# Design review of a nanobody against a HIT domain-containing protein

Target sequence: MRYSKPIAESNPFTLDPRLAHDTLRLGALDLCDVLLFDDSRYDWVILVPRVADCVELLDLDADQQILLATEIKYISERLKQRQPSAKLNIGALGNVVSQLHVHILLRHPDDPAWPGPVWGHSPAQRHSNDSAAQRLADFREFLF

Starting nanobody (VHH): EVQLVESGGGLVQAGGSLRLSCVASGIEIPASAMAWYRQPPGNERDWVATIGVLRIRYADSVKGRFTVSRDNAKNTLYLQMNSLEPEDTATYYCWDGLDEIWGQGTLVTVSS

Co-folded model of the target and the binder:
């Protein structure tokens, strides 16, 4: 069955509280909220499609899937323009937070988890308030 | 602090047109997405249109009749509404995706 995107989206989209708690808000793209994962060791963006009750990629309709892919590309290009030598990692892991969210992060051979995945490696090192403000301003400038 | 103020609502006969404005203060209107929503009397808030970083998108019910645009020099988002129908009656809200800020709304009433 094809799910059309209703005007009301029946229930308004709400960002999962755990994602909100663990991130800093950067802004919004056409489909997704754009978040910075609160770990000062990484340049780590999370995209969250503003679609109510969305758990899996297949819950997005075809136009939404294309738009999501386009937004992943947009974020990836902006990150790589800032650090051309870094390696991108892109993933969606829904076992703890089921709301669909896509991680896009830069990896370096010197980063703490290299060459393994960052998920499950070590506890996040959250930003100080001053560091958070500076990181948000910097990211907003080159992403938007 | 960022504030959004909608204006341009009012009473209009079916088939008519209105242009809504949303003026932002406290920040330049960024390339980050902005949107219009509406809340019909006694109903939930519905998405109307998004002027995004990459494209402009419209709800199916307004496509072809409504046009969203922005004027960065005036820090203003617009919604041009043509061929209005009684079902378009609602309070219209502006939304800023940078900080997730809502305006207070402007009432549009379309009489048959």
């Amino acid at each position: 069955m094809r799910y059309s995107k209703p005007i009301a989206e029946s229930n308004p989209f709400t960002l999962d509280p755990r994602l909100a708690h663990d991130t800093l808000r950067l802004g919004a793209l056409d489909l997704c909220d754009v978040l910075l994962f609160d770990d000062s060791r990484y340049d780590w963006v999370i995209l969250v499609p503003r679609v109510a009750d969305c758990v899996e990629l297949l819950d997005l309709d075809a136009d939404q899937q294309i738009l999501l892919a386009t937004e992943i590309k947009y974020i990836s290009e902006r990150l790589k323009q800032r650090q051309p030598s870094a390696k991108l990692n892109i993933g969606a892991l829904g076992n703890v937070v089921s709301q669909l969210h896509v991680h896009i992060l830069l990896r370096h051979p010197d980063d703490p988890a290299w060459p393994g995945p960052v998920w499950g490696h070590s506890p996040a090192q959250r930003h100080s308030n001053d560091s958070a403000a500076q990181r948000l301003a910097d990211f907003r400038e080159f992403l938007f | 602090e960022v504030q959004l103020v909608e204006s341009g609502g009012g009473l209009v006969q079916a088939g008519g047109s209105l242009r809504l404005s949303c003026v932002a203060s406290g920040i330049e209107i960024p390339a980050s997405a902005m949107a219009w929503y509406r809340q019909p009397p006694g109903n939930e808030r519905d998405w109307v249109a998004t002027i995004g970083v990459l494209r402009i998108r419209y709800a199916d019910s307004v496509k072809g009749r409504f046009t969203v645009s922005r004027d960065n020099a005036k820090n203003t988002l617009y919604l041009q509404m043509n061929s209005l129908e009684p079902e378009d009656t609602a309070t219209y809200y502006c939304w800023d995706g940078l900080d997730e800020i809502w305006g207070q709304g402007t009432l549009v009433t379309v009489s048959s």

The site on this HIT domain-containing protein centres on the strand from R25 to A28 and the following loop residues, L29 and D30. Around it, the target presents L67, E71 and Y74 on a helix, and R140 and F144 near its C-terminus. The starting binder meets the strand with CDR1 and CDR3, and the loop and helix with CDR2. Numbering is sequential along each chain and follows no antibody scheme.

All structures and effects described here come from computational prediction, and none has been measured.

Candidate 1. The predicted change in binding for L98->N is a large decrease. In CDR3, L98 lies against target R140 and makes backbone hydrogen bonds with target R25 and R140. With asparagine, the binder cannot be placed reliably. The short amide may offer too little nonpolar surface to rest against the arginine. The starting design remains the current lead.

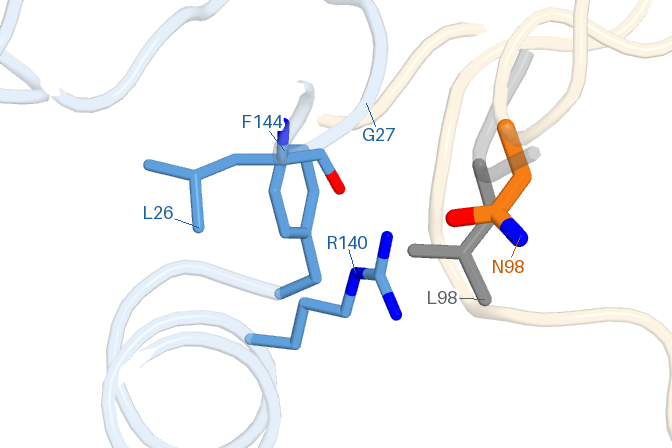
L98->N with target L26, G27, R140 and F144, showing the old side chain in gray, the new one in orange and target residues in blue. The close-ups each come from a single predicted structure, whose polar contacts are dashed; the text follows the consensus of the predictions, so the two can differ.

Candidate 2. When introduced into this binder, L98->Q has essentially no effect on predicted binding. Glutamine still rests on target R140 and keeps the backbone bond to target R25, though the bond to R140 goes, as does the one between binder G97 and target A28. Position 98 thus accepts a polar tip, and glutamine's extra methylene may supply the packing that asparagine cannot. Leucine stays.

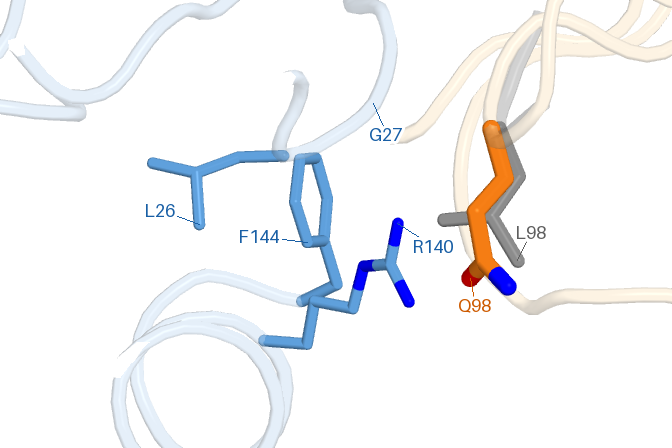
L98->Q with target L26, G27, R140 and F144.

Candidate 3. Relative to the current lead, S32->T is predicted to be highly detrimental to binding. In CDR1, S32 hydrogen-bonds to the backbone of target A28 and touches target F144. Threonine keeps only the F144 contact. CDR3 also loses backbone bonds to target A28 and R25, and the salt bridge from binder D99 to target R140. The added methyl probably crowds the strand and misdirects the hydroxyl, and the mutation is dropped.

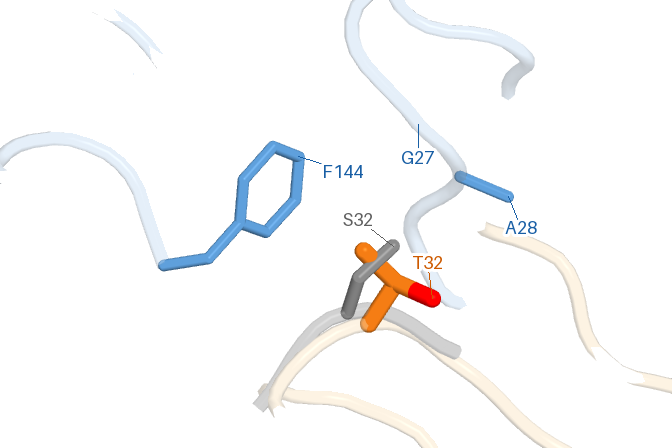
S32->T with target G27, A28 and F144.

Candidate 4. Predicted affinity for the V53->F variant goes down sharply. In CDR2, V53 sits among target L29, Y74 and F144 and makes a backbone hydrogen bond with target D30. The variant has no dependable docked structure. Although the patch is hydrophobic, a rigid aromatic ring is probably too large for it. The current lead is unchanged.

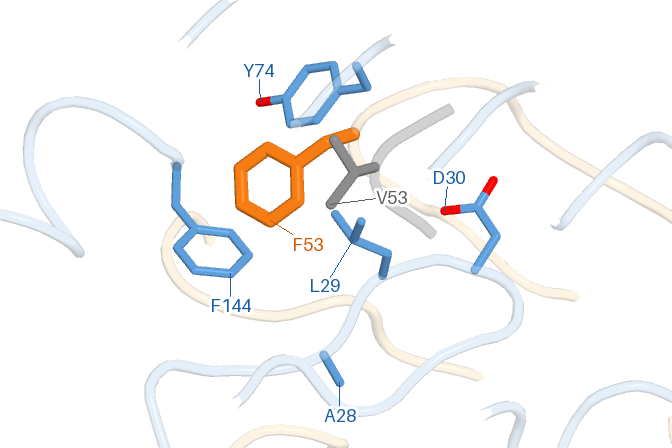
V53->F with target A28, L29, D30, Y74 and F144.

Candidate 5. For the L54->I variant, the modelled strength of binding grows. The CDR2 leucine contacts target Y74 and has a backbone bond to target D30. Isoleucine gives up that bond and lies against both E71 and Y74 on the target helix. The binder shifts, separating its V53, R55 and G97 from their respective interactions with target L29, L67 and A28. Branching nearer the backbone may fit the helix well enough to outweigh those losses. L54->I is carried forward.

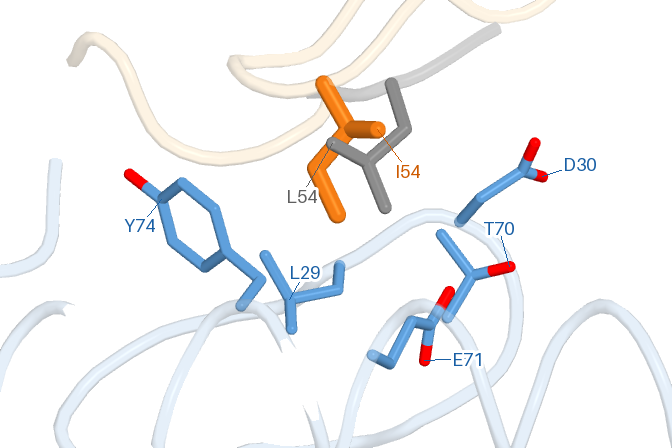
L54->I with target L29, D30, T70, E71 and Y74.

Candidate 6. Compared with the current lead, V53->I produces tighter predicted binding. Valine touches target Y74 and F144, whereas isoleucine touches only Y74, so its own contacts do not explain the gain. Nearby, however, binder I54 now reaches target L29, and binder R55 lies against target D30 and forms a salt bridge with it. A small increase in bulk may seat CDR2 better where phenylalanine's is excessive. The current lead now carries I53 and I54.

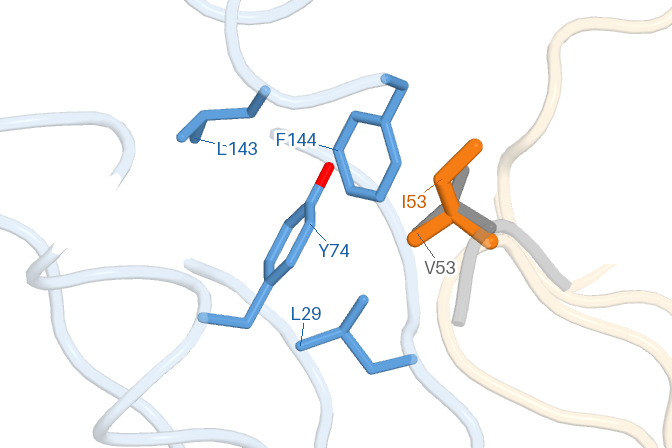
V53->I with target L29, Y74, L143 and F144.

Candidate 7. For A33->Q + I53->V, the computed change in binding is a large decrease. Binder A33 pairs backbone to backbone with target A28 and nestles against target A28 and L29, while binder I53 rests on target Y74. No reliable complex emerges for the variant. Because V53 merely restores the residue present in candidate 5, glutamine is the likelier cause of this collapse, perhaps for lack of room beside the strand. Neither mutation is kept.

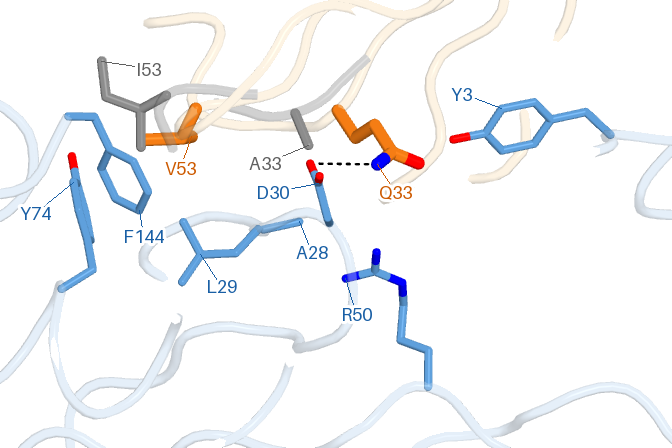
A33->Q + I53->V with target Y3, A28, L29, D30, R50, Y74 and F144.

Candidate 8. Introducing A31->I into CDR1 greatly impairs predicted binding. Both side chains contact target F144. Elsewhere, binder Y37 gains a contact with target P6, but binder R55 loses its packing against target D30 and a salt bridge with target E71. The local contact does not explain the drop, although extra bulk against F144 may disturb the seating of CDR2. Alanine stays.

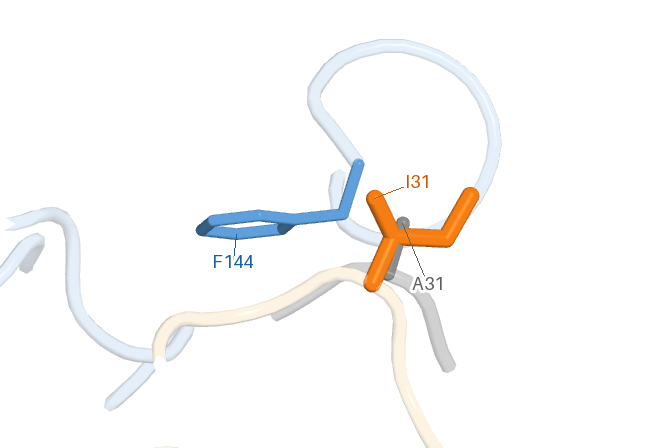
A31->I with target F144.

Candidate 9. Against the current lead, S32->Y is expected to be strongly detrimental to binding. Serine bonds to the backbone of target A28 and touches target F144, while the tyrosine variant finds no convincing placement. Together with the threonine result, this suggests a narrow space suited to a small, unbranched hydrogen-bonding side chain. Serine is retained.

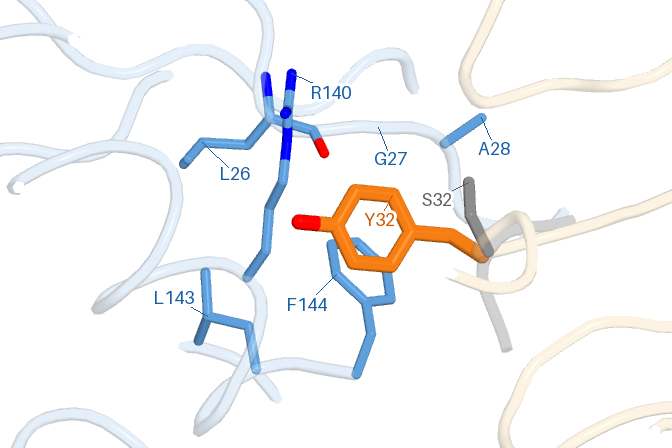
S32->Y, with the variant laid onto the earlier design's pose, beside target L26, G27, A28, R140, L143 and F144.

Candidate 10. Predicted affinity for the G97->A + E100->R variant goes up. In CDR3, E100 forms a salt bridge with target R25 but sits near the like-charged target D33. Arginine instead pairs with D33 and lies against target F13, at the price of approaching the positive target R50. Binder A97 loses glycine's backbone bond to target R25 and only grazes target A28, D33 and R50. As the binder shifts, its E28 pairs with target R140 and its L98 settles on target R25 and G27. Binder S32 leaves target F144, and binder R55 leaves target D30. Matching the charge of D33 is a plausible reason for the gain, but neither mutation is tested alone. Both join the current lead.

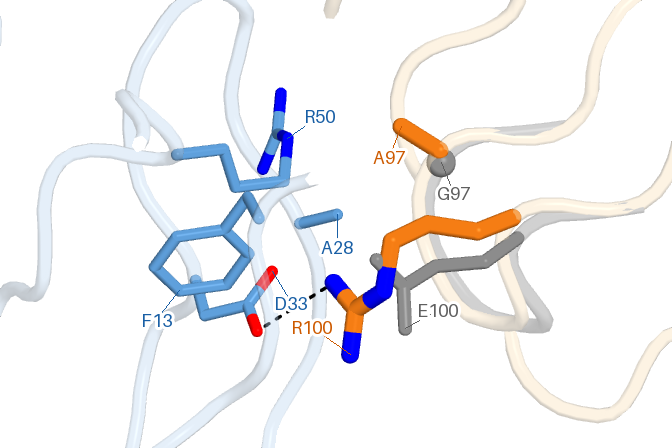
G97->A + E100->R, with the old binder laid onto the new pose, beside target F13, A28, D33 and R50.

Candidate 11. For the R55->I variant, the computed strength of binding shrinks. In the current lead this CDR2 arginine has no stable partner, and isoleucine only brushes target D30 and L67. The binder moves, gaining a backbone bond from its A31 to target A28 and a contact from its I53 to target L29. Meanwhile, binder E28 and I29 lose their hold on target R140, and I29 also leaves target F144. The cost may lie in this rearrangement, since direct contacts do not account for it. Arginine stays.

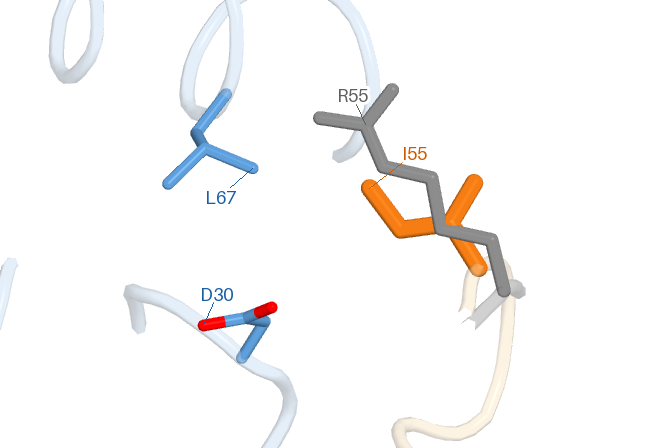
R55->I with target D30 and L67.

Candidate 12. S32->Y, now made in the lead carrying A97 and R100, produces looser predicted binding. Serine's hydrogen bond to target A28 gives way to a glancing contact. The binder shifts, with its A31 bonding to the backbone of target A28 and its I53 reaching target L29. However, binder E28, I29 and A33 lose their respective contacts with target R140, F144 and L29. The ring again appears too large for this position, and it is not kept.

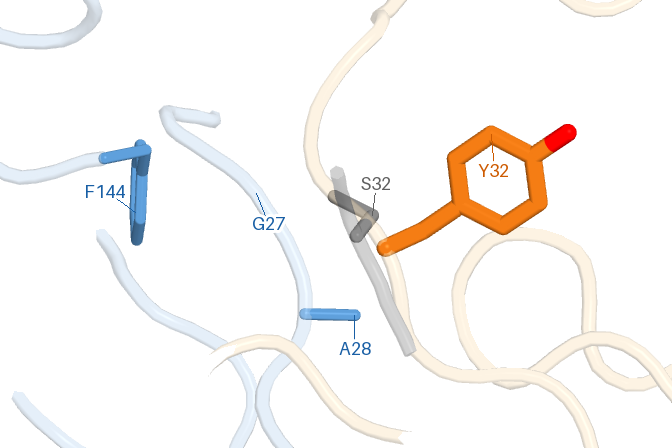
S32->Y with target G27, A28 and F144.

Candidate 13. The predicted change in binding for I29->V is negligible. Either CDR1 side chain rests on target R140 and F144, suggesting that the smaller one covers enough of this surface. Binder I53 loses contact with target F144, and binder L98 with target A28, at no evident cost. The current lead keeps isoleucine.

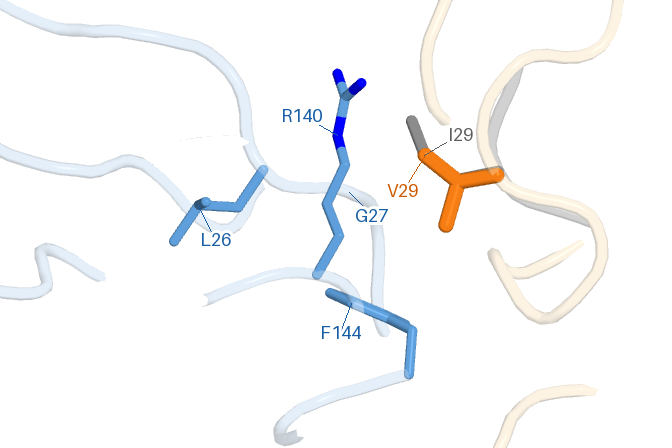
I29->V with target L26, G27, R140 and F144.

Candidate 14. When introduced together, I53->T + R57->K impair modelled binding. Threonine keeps isoleucine's contacts with target Y74 and F144 but brings a hydroxyl into that nonpolar patch. Binder R57 lies against target D30 and L67 and forms a salt bridge with D30, whereas lysine only skims target S4 and D30. In the shifted complex, binder R55 takes over the D30 bridge and L67 contact, and binder A31 bonds to the backbone of target A28. Binder E28 and I29 come away from the target's R140 and F144 patch. Either mutation could be responsible, and neither is carried forward.

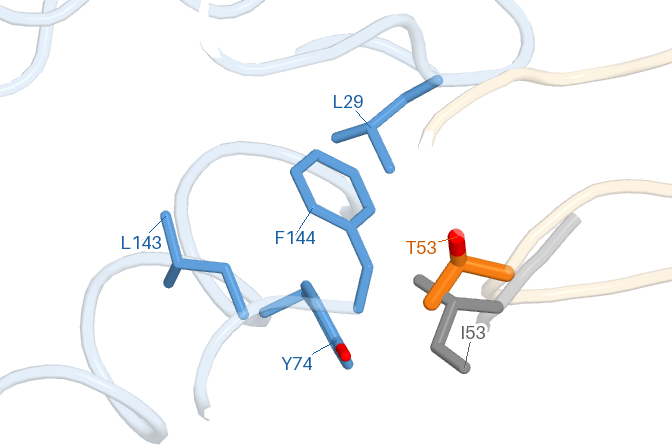
I53->T with target L29, Y74, L143 and F144.

Candidate 15. Relative to the current lead, R100->K is predicted to be about neutral for binding. Lysine preserves the contact with target F13 and the salt bridge with target D33, without the close approach to target R50. Binder R55 gains salt bridges with target D30 and E71 and contact with target L67, while binder L98 leaves target A28. Either long, positive side chain seems to serve here, and arginine stays.

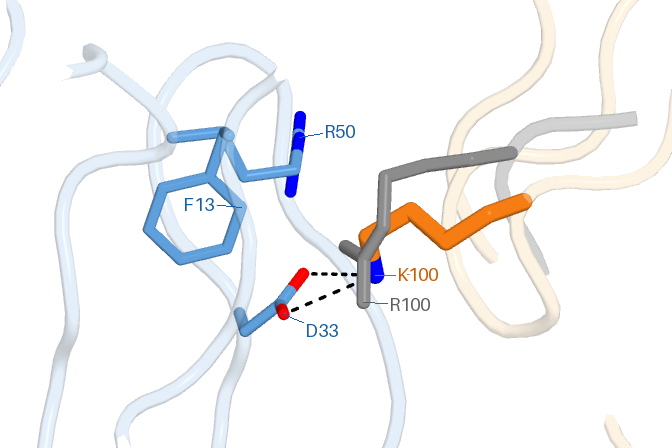
R100->K with target F13, D33 and R50.

The best design overall is candidate 10, which carries V53->I + L54->I + G97->A + E100->R. Its interface is modelled with confidence, and its predicted binding is far better than that of the start.

Final sequence: EVQLVESGGGLVQAGGSLRLSCVASGIEIPASAMAWYRQPPGNERDWVATIGIIRIRYADSVKGRFTVSRDNAKNTLYLQMNSLEPEDTATYYCWDALDRIWGQGTLVTVSS

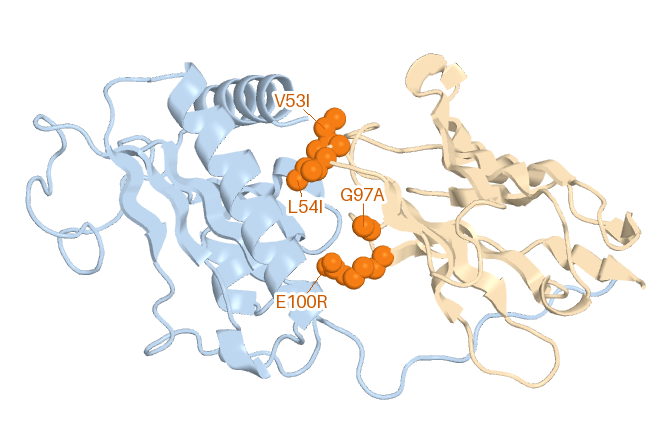
The whole final complex, with the target in pale blue, the binder in pale orange and the side chains that differ from the start as orange spheres.

The predictions favor a binder that meets the target strand with small residues, with serine at 32 and alanine at 33 hydrogen-bonding to the backbone of target A28. Around them, they favor aliphatic side chains: isoleucine at 53 and 54 against the patch around target Y74, and alanine at 31 and isoleucine or valine at 29 against target F144. Binder position 98 suits leucine, with glutamine tolerated in the starting design. The favored charges are binder E28 and D99 opposite target R140 and R25, binder R57 opposite target D30, and arginine or lysine at 100 opposite target D33, the last tested only alongside binder A97.

In the binder, the predictions argue against added bulk at 31 to 33, an aromatic ring at 53, asparagine at 98 and the combination I53->T + R57->K. They also disfavor isoleucine at 55, even where the arginine it replaces has no steady contact with the target.